The target is an addiction module antitoxin from Pseudomonadota.

Target sequence: MPELEWSPKARAELLALIEYIADENPDAAQHLKDDIEVKAAKLPEHPKLYREGRVAGTREMIVTANYIVVYKETDAAVRILNVIHAAMQWPPV

Starting binder sequence: SSEAKEVMLELLENPKDYYDFLKVAIKQLEKSGKEDSKAAKIFKKALKAVEKGEPPEELKKGAEEVIKQMSPEQLLKILKEYAASSQ

Backbone model:
Amino acid sequence: MPELEWSPKARAELLALIEYIADENPDAAQHLKDDIEVKAAKLPEHPKLYREGRVAGTREMIVTANYIVVYKETDAAVRILNVIHAAMQWPPV
Amino acid sequence: SSEAKEVMLELLENPKDYYDFLKVAIKQLEKSGKEDSKAAKIFKKALKAVEKGEPPEELKKGAEEVIKQMSPEQLLKILKEYAASSQ
Repeated sequence: MPELEWSPKARAELLALIEYIADENPDAAQHLKDDIEVKAAKLPEHPKLYREGRVAGTREMIVTANYIVVYKETDAAVRILNVIHAAMQWPPV
Repeated sequence: SSEAKEVMLELLENPKDYYDFLKVAIKQLEKSGKEDSKAAKIFKKALKAVEKGEPPEELKKGAEEVIKQMSPEQLLKILKEYAASSQ
């Protein structure tokens, strides 16, 4: 049974973030990518680990002071919805 | 670069993501002076099909083939703009 699903939007946002950091520091980019993936993989076992998000029905996993993973519980486990910068307006508009 | 292609192909699996991606891709091709390109024409046809419901499988396959043939730099530019457009 799949326990963790990444929305295509979240995968696009993760890749954009990692590529942005890699321009300056490829090792830091890889470390951040690995850290996000490891933390996200634990969410199905602990879906309520992180605070309730600004969008009802979602939660926000703080990865660093600068980056947040938005996810929700599903009947099957957890779906990652977005990877956002902590300073951005969320939800948009 | 190959990761960007894989992510884009996954975006085509969800009609909402497909629609949003196509709008961004068309705009980026226009900014690059490629509004009359084969790629832009295929994406525009796919967009119209999505607006009418589900795209026909051949038009979706056409968009996938275009994505597979695009340069890594153009793909990444489109993907970065797509990520930013919804935040």

All structures and binding outcomes described here are computed predictions, not measurements.

The first candidate makes the binder substitutions Val7Ser and Glu10Asn, and it scores below the starting design, which remains the baseline. In the binder's helix 1, Val7 rests against target Arg11 and Ala12, while Glu10 forms a salt bridge with that arginine. The candidate has no reliable bound pose. Losing either the hydrophobic surface or the negative charge could be responsible.

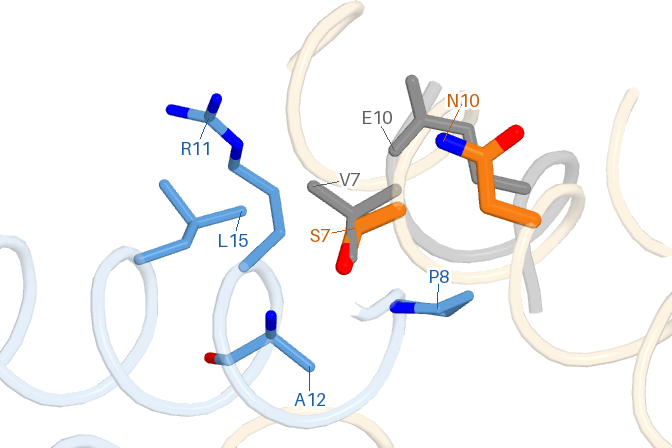
Val7Ser and Glu10Asn, with old side chains in gray, new ones in orange, and target Pro8, Arg11, Ala12 and Leu15 in blue. Throughout, dashed lines are the polar contacts of just the one model drawn; a bond that most other predictions lack is treated as absent in the text.

Leu11Tyr with Lys80Phe is predicted to destabilize the complex. In the baseline, Leu11 in helix 1 touches target Pro8, and Lys80 in helix 5 lies against target Ala16. Aromatic rings may be too bulky at these sites, but the candidate's placement is too uncertain to show a clash.

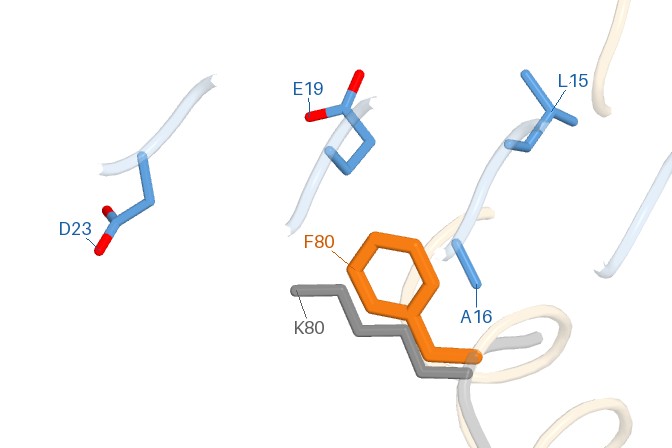
Lys80Phe beside target Leu15, Ala16, Glu19 and Asp23.

With Val7Ala alone, predicted affinity falls. Alanine lacks the branching methyl groups of the valine that meets target Arg11 and Ala12, and the binder no longer docks convincingly. Since nothing else changes, the result suggests that position 7 needs more nonpolar bulk than alanine offers.

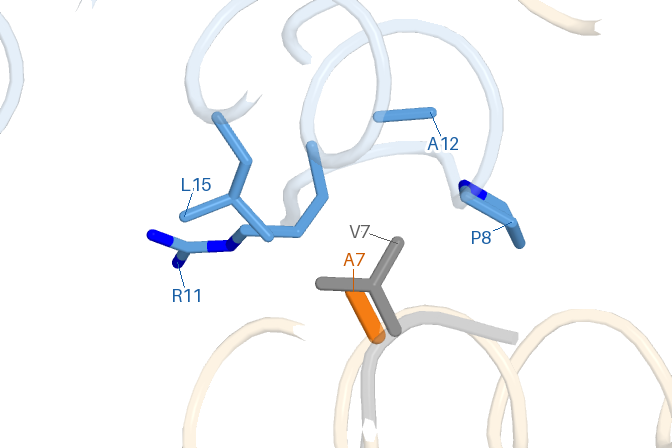
Val7Ala with target Pro8, Arg11, Ala12 and Leu15.

The next candidate combines Leu79Tyr and Gln87Met, and the predicted effect is negative. Leu79 in helix 5 sits against target Ala12 and Leu15. The binder's terminal Gln87 hydrogen-bonds to target Glu13 and the backbone of target Val83, and touches target Ile84 and Met88. Methionine lacks glutamine's hydrogen-bonding amide, and tyrosine may crowd the helix contact, though no dependable pose is available to check either idea.

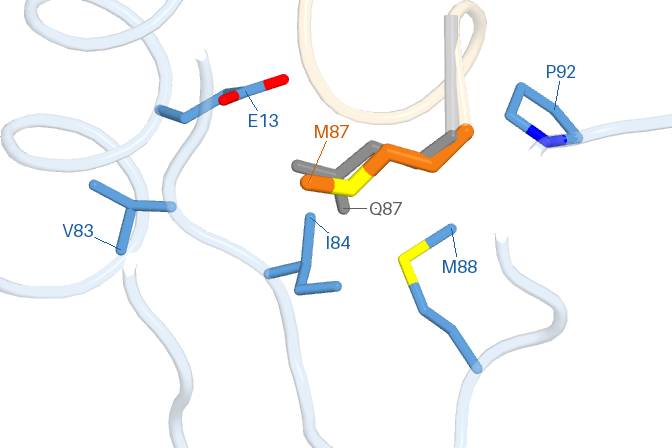
Gln87Met, laid onto the baseline's pose, with target Glu13, Val83, Ile84, Met88 and Pro92.

Glu3Ser together with Val7Met is expected to hurt. Binder Glu3 lies along target Leu15, a helical turn away from Val7 and its contact with target Arg11 and Ala12. The new contacts cannot be assigned reliably. Serine may be too short to reach the leucine, and flexible methionine may fit less snugly than a branched side chain.

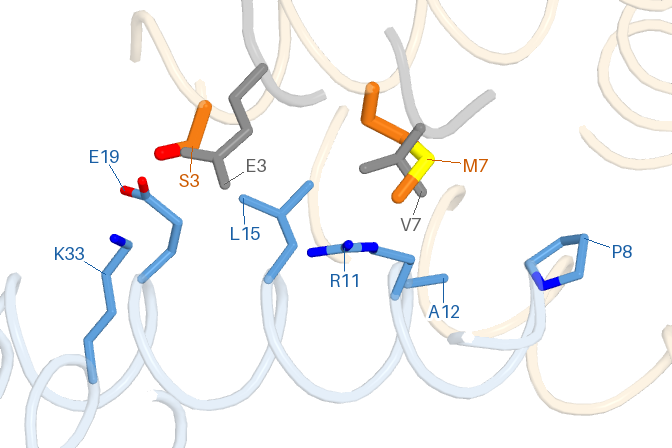
Val7Met and Glu3Ser with target Pro8, Arg11, Ala12, Leu15, Glu19 and Lys33.

A candidate carrying Glu10Arg and Ser86Leu scores below the baseline. The first substitution replaces a salt bridge partner of target Arg11 with a like charge, and the second removes the hydroxyl from a tail residue that hydrogen-bonds to target Lys9. Either could explain why no clear binding mode emerges.

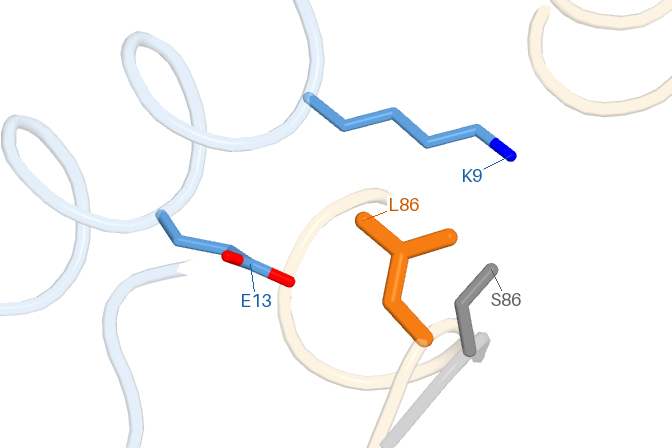
Ser86Leu near target Lys9 and Glu13.

When Asp17Glu is paired with Leu79Phe, predicted affinity falls. Asp17 in helix 2 only grazes target Pro8, whereas Leu79 sits directly on target Ala12 and Leu15. The candidate's pose is unresolved. As with tyrosine, a ring at position 79 may be too large, although neither aromatic residue is tested alone.

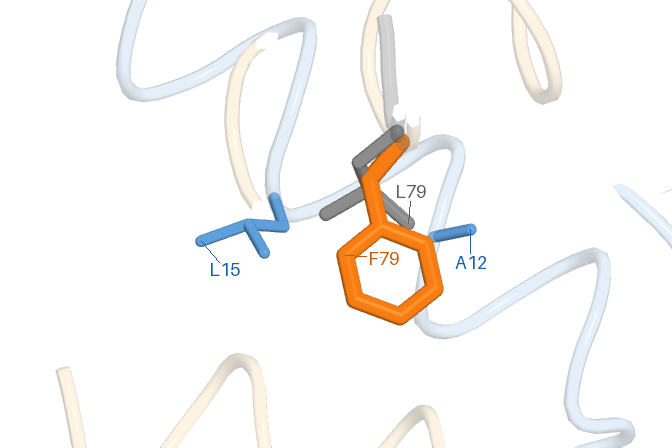
Leu79Phe with target Ala12 and Leu15.

Glu3Pro and Ala83Phe together are predicted to destabilize the complex. In the baseline, Glu3 contacts target Leu15 and Ala83 in helix 5 fits against target Glu13, but the candidate cannot be placed with confidence. Proline could alter the start of helix 1, and phenylalanine could push the surfaces apart where alanine lets them approach.

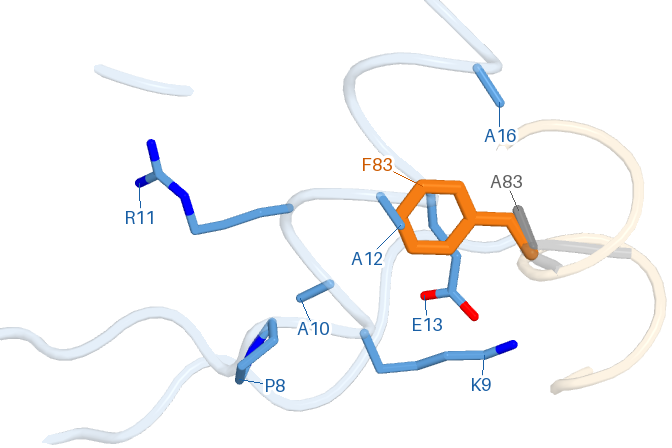
Ala83Phe, superimposed on the baseline's pose, with target residues including Lys9, Ala12, Glu13 and Ala16.

With Val7Ile alone, predicted affinity rises. Isoleucine keeps valine's contacts with target Arg11 and Ala12 and also reaches target Pro8 and Leu15. It retains the branch near the backbone while adding a carbon, so it probably fills this patch more completely. Elsewhere, binder Ala83 gains a contact with target Ala12, and Ser85 takes over from Ser86 in hydrogen-bonding to target Lys9. Binder Glu3 leaves target Leu15, and Gln87 loses its bond to the backbone of target Val83. This candidate becomes the baseline.

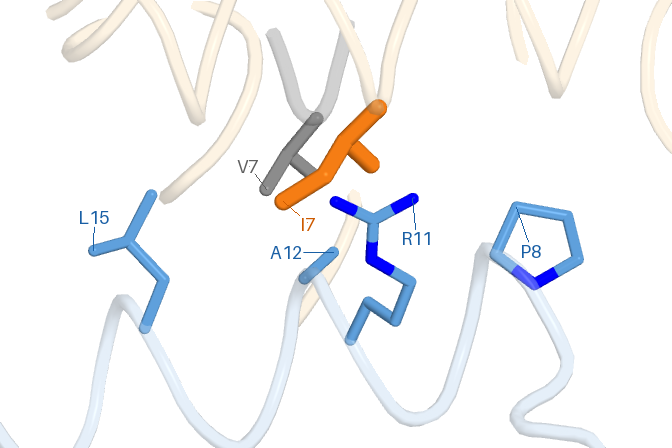
Val7Ile with target Pro8, Arg11, Ala12 and Leu15.

The single substitution Tyr82Gln scores far below the new baseline. Tyr82, near the end of helix 5, lies against target Lys9 and Ala12 and makes a backbone hydrogen bond to that lysine. With glutamine, the complex has no trustworthy pose. Glutamine offers the same backbone atoms, so the loss of the broad aromatic surface is the likelier cause.

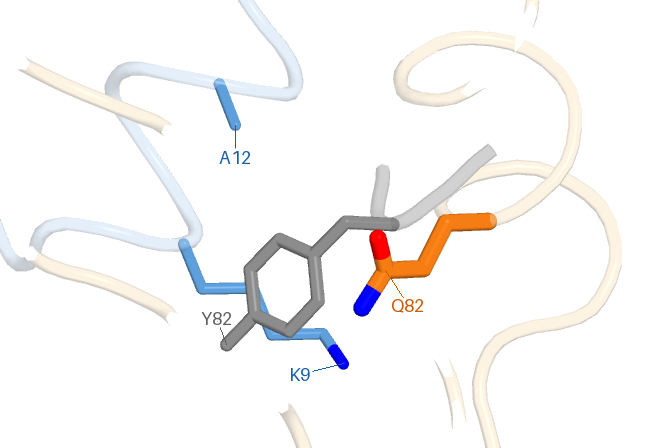
Tyr82Gln beside target Lys9 and Ala12.

For Leu76Met with Leu79Val, both in helix 5, the predicted effect is positive. In the baseline, Leu76 contacts target Leu15, and Leu79 now only brushes target Ala12 and Leu15. Met76 spans target Leu15 and Glu19, while Val79 settles onto target Ala12. Binder Glu3 also regains target Leu15 and forms a salt bridge with target Arg11. A longer side chain next to a shorter one may seat the helix better, though their contributions cannot be separated. Both are carried forward.

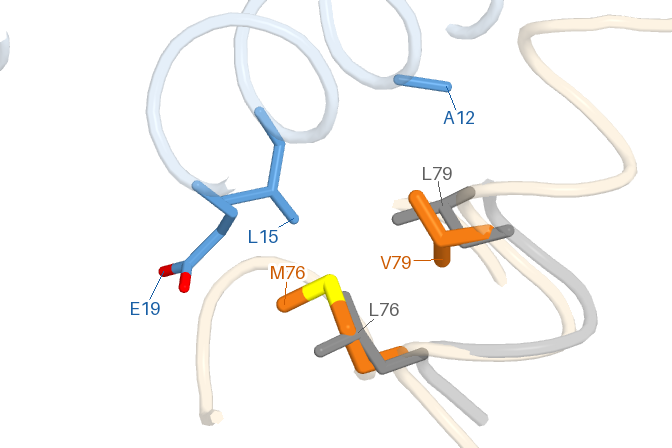
Leu76Met and Leu79Val with target Ala12, Leu15 and Glu19.

Leu11Met plus Ser85Thr is expected to hurt severely. Met11 still touches target Pro8, and Thr85 keeps serine's backbone and side-chain hydrogen bonds to target Lys9, so the local contacts do not explain the drop. The visible loss is at binder Glu3, which gives up both its salt bridge with target Arg11 and its contact with target Leu15.

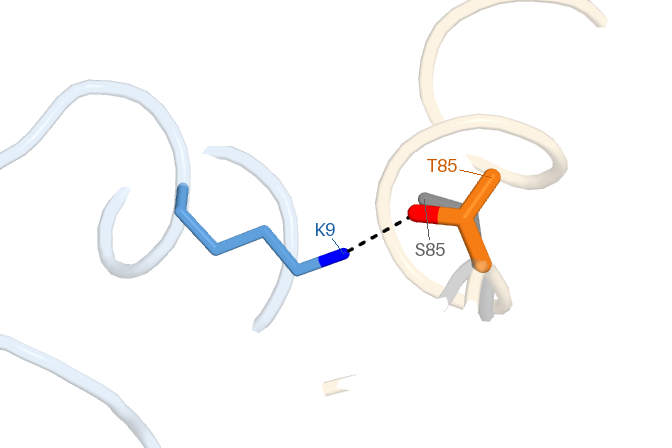
Ser85Thr next to target Lys9.

Combining Ala4Ser and Lys80Tyr gives a candidate that scores below the baseline. Position 4 in helix 1 only skims target Leu15 with either residue. Tyr80 rests on target Ala16, where lysine has just a glancing contact with target Ala16 and Glu19, but binder Ala83 loses target Ala12. The ring may gain its contact at the cost of fit further along the helix.

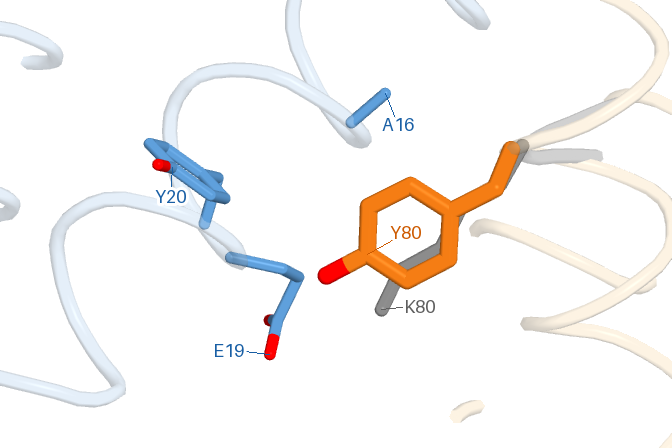
Lys80Tyr with target Ala16, Glu19 and Tyr20.

With Glu10Met and Tyr82Ala, predicted affinity falls sharply. Baseline Glu10 touches target Pro8 and pairs with target Arg11, while Tyr82 covers target Lys9 and Ala12. The candidate removes both the charge and the ring, and its binding mode is uncertain. Given the Tyr82Gln result, losing the ring could be enough by itself.

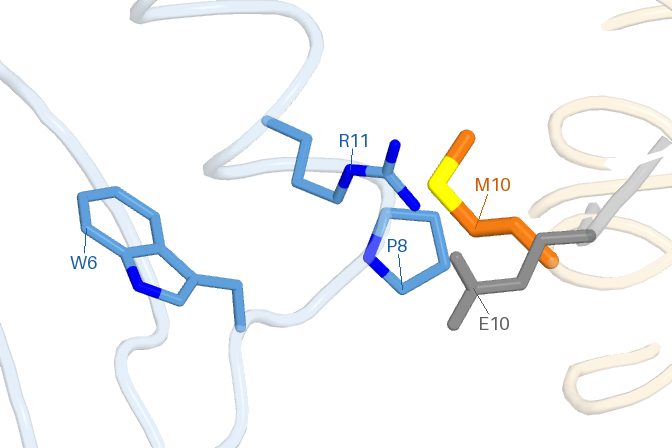
Glu10Met, laid onto the baseline's pose, with target Trp6, Pro8 and Arg11.

Glu13Lys, in the binder's helix 1, leaves predicted affinity about unchanged. Neither residue makes a lasting contact with the target. The salt bridge between binder Glu10 and target Arg11 disappears, which suggests that this particular pair is dispensable here, perhaps because binder Glu3 also engages the arginine. The substitution is not kept.

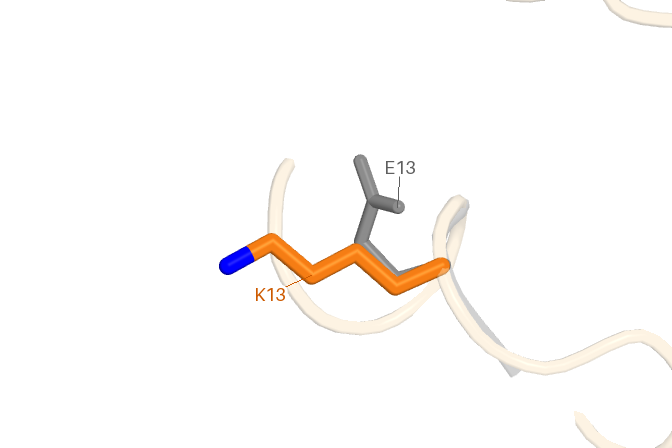
Binder Glu13Lys, with no target residue close enough to be drawn.

Met8Leu with Ser86Asp is predicted to stabilize the complex. Position 8 in helix 1 has no persistent target contact before or after. In the tail, Ser86 only grazes target Lys9, whereas Asp86 lies against target Pro92. Target Lys9 meanwhile loses its hydrogen bonds to the Tyr82 backbone and the Ser85 side chain. The gain could come from the new tail contact or from leucine's effect within the binder, and the contacts do not settle which. Both substitutions join the baseline.

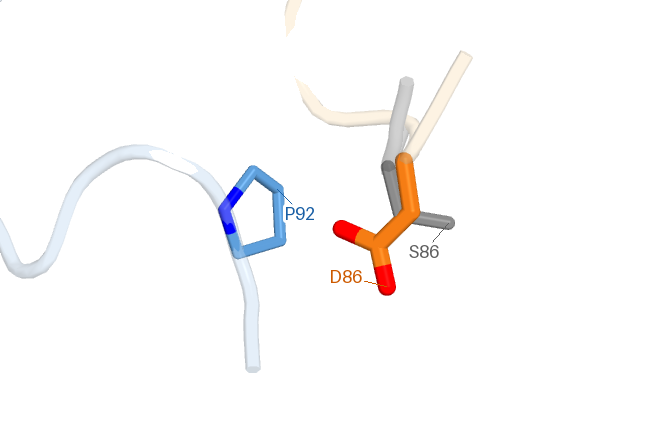
Ser86Asp beside target Pro92.

The predicted effect of Ser1Leu with Glu6Trp is negative. Binder Ser1 has a marginal contact with target Leu15, which leucine does not maintain. Glu6 in helix 1 forms a salt bridge with target Arg11, whereas tryptophan hardly reaches that residue. Trading a charge pair for a poorly engaged ring is the more plausible cost.

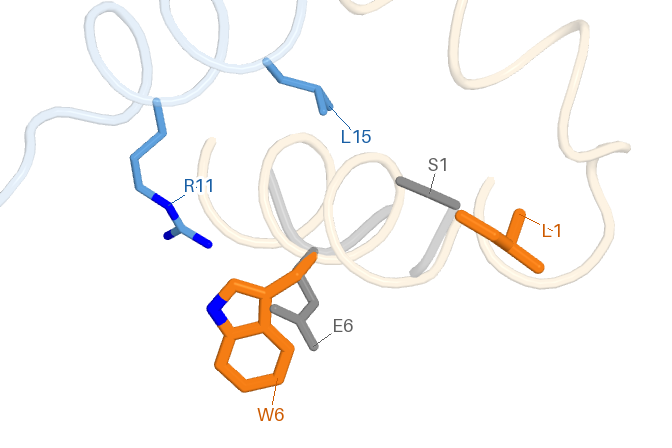
Glu6Trp and Ser1Leu with target Arg11 and Leu15.

Leu11Ala paired with Glu35Gly scores below the baseline. Alanine still contacts target Pro8, and loop position 35 has no stable target contact either way. Binder Ile7 and Asp17 pick up contacts with target Pro8, as does Val79 with target Leu15, but Glu3 loses its salt bridge with target Arg11. The smaller side chain may let the binder shift unfavorably, or glycine may loosen the loop.

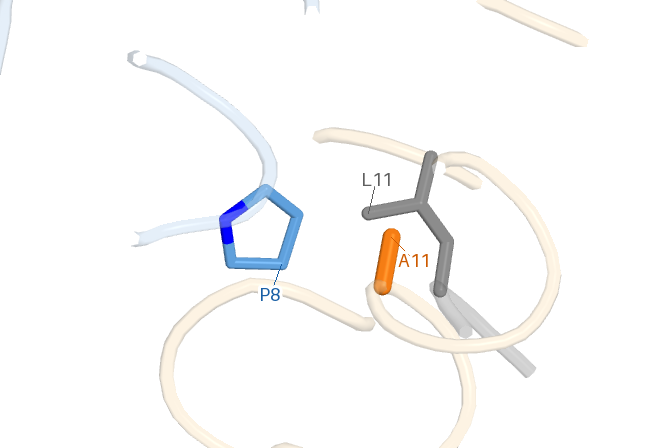
Leu11Ala next to target Pro8.

Lys60Arg and Ala63Val together score about level with the baseline. Both sit in the binder's helix 4 and form no consistent target contact before or after, which fits a neutral result. Neither is carried forward.

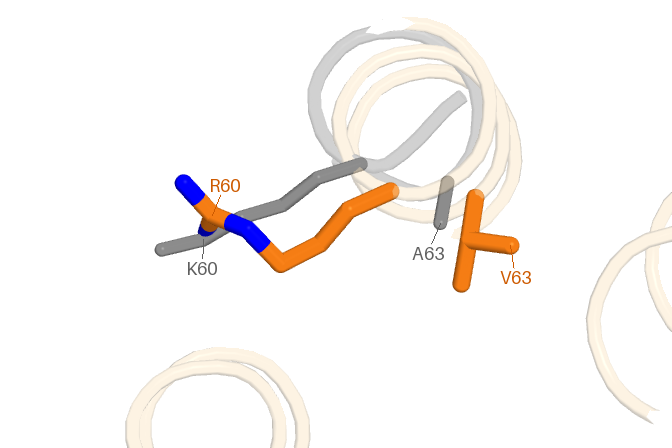
Lys60Arg and Ala63Val, with no target residue near enough to be drawn.

The best design overall carries Val7Ile, Met8Leu, Leu76Met, Leu79Val and Ser86Asp. It scores far above the starting design, and its interface is predicted with confidence.

Final binder sequence: SSEAKEILLELLENPKDYYDFLKVAIKQLEKSGKEDSKAAKIFKKALKAVEKGEPPEELKKGAEEVIKQMSPEQLMKIVKEYAASDQ

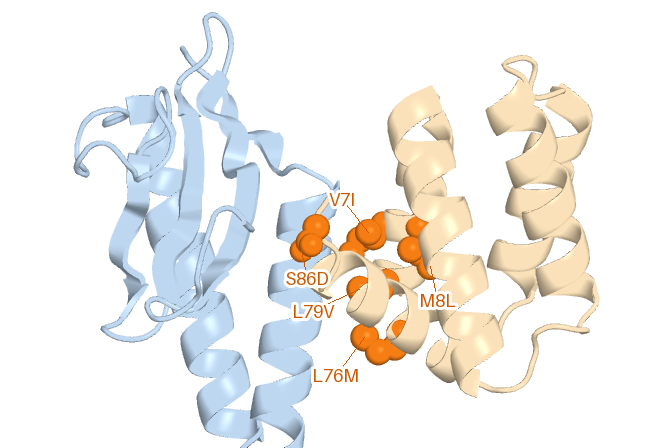
The whole final complex, with the target in pale blue, the binder in pale orange and the side chains that differ from the start as orange spheres.

The predictions favor a binder that sets helices 1 and 5 against the target helix running from Pro8 to Glu19. The clearest preferences, each backed by a single substitution, are isoleucine at binder position 7, against target Arg11, Ala12 and Leu15, and tyrosine at 82, over target Lys9 and Ala12. Around them, the favored design has Leu11 on target Pro8, the pairing of a long Met76 with a compact Val79, and a small Ala83 against target Ala12 and Glu13.

Target Arg11 appears to want acidic partners, supplied by binder Glu3, Glu6 and Glu10, although the Glu10 salt bridge can lapse with little predicted effect. In the binder's tail, Ser85 and Gln87 meet target Lys9, while Asp86, favored together with Leu8, meets target Pro92.

The predictions argue most directly against shrinking position 7 or removing the ring at 82. With less certainty, because the substitutions come in pairs, they also disfavor replacing Leu11, removing the acids around target Arg11, and placing aromatic side chains at binder positions 79, 80 or 83.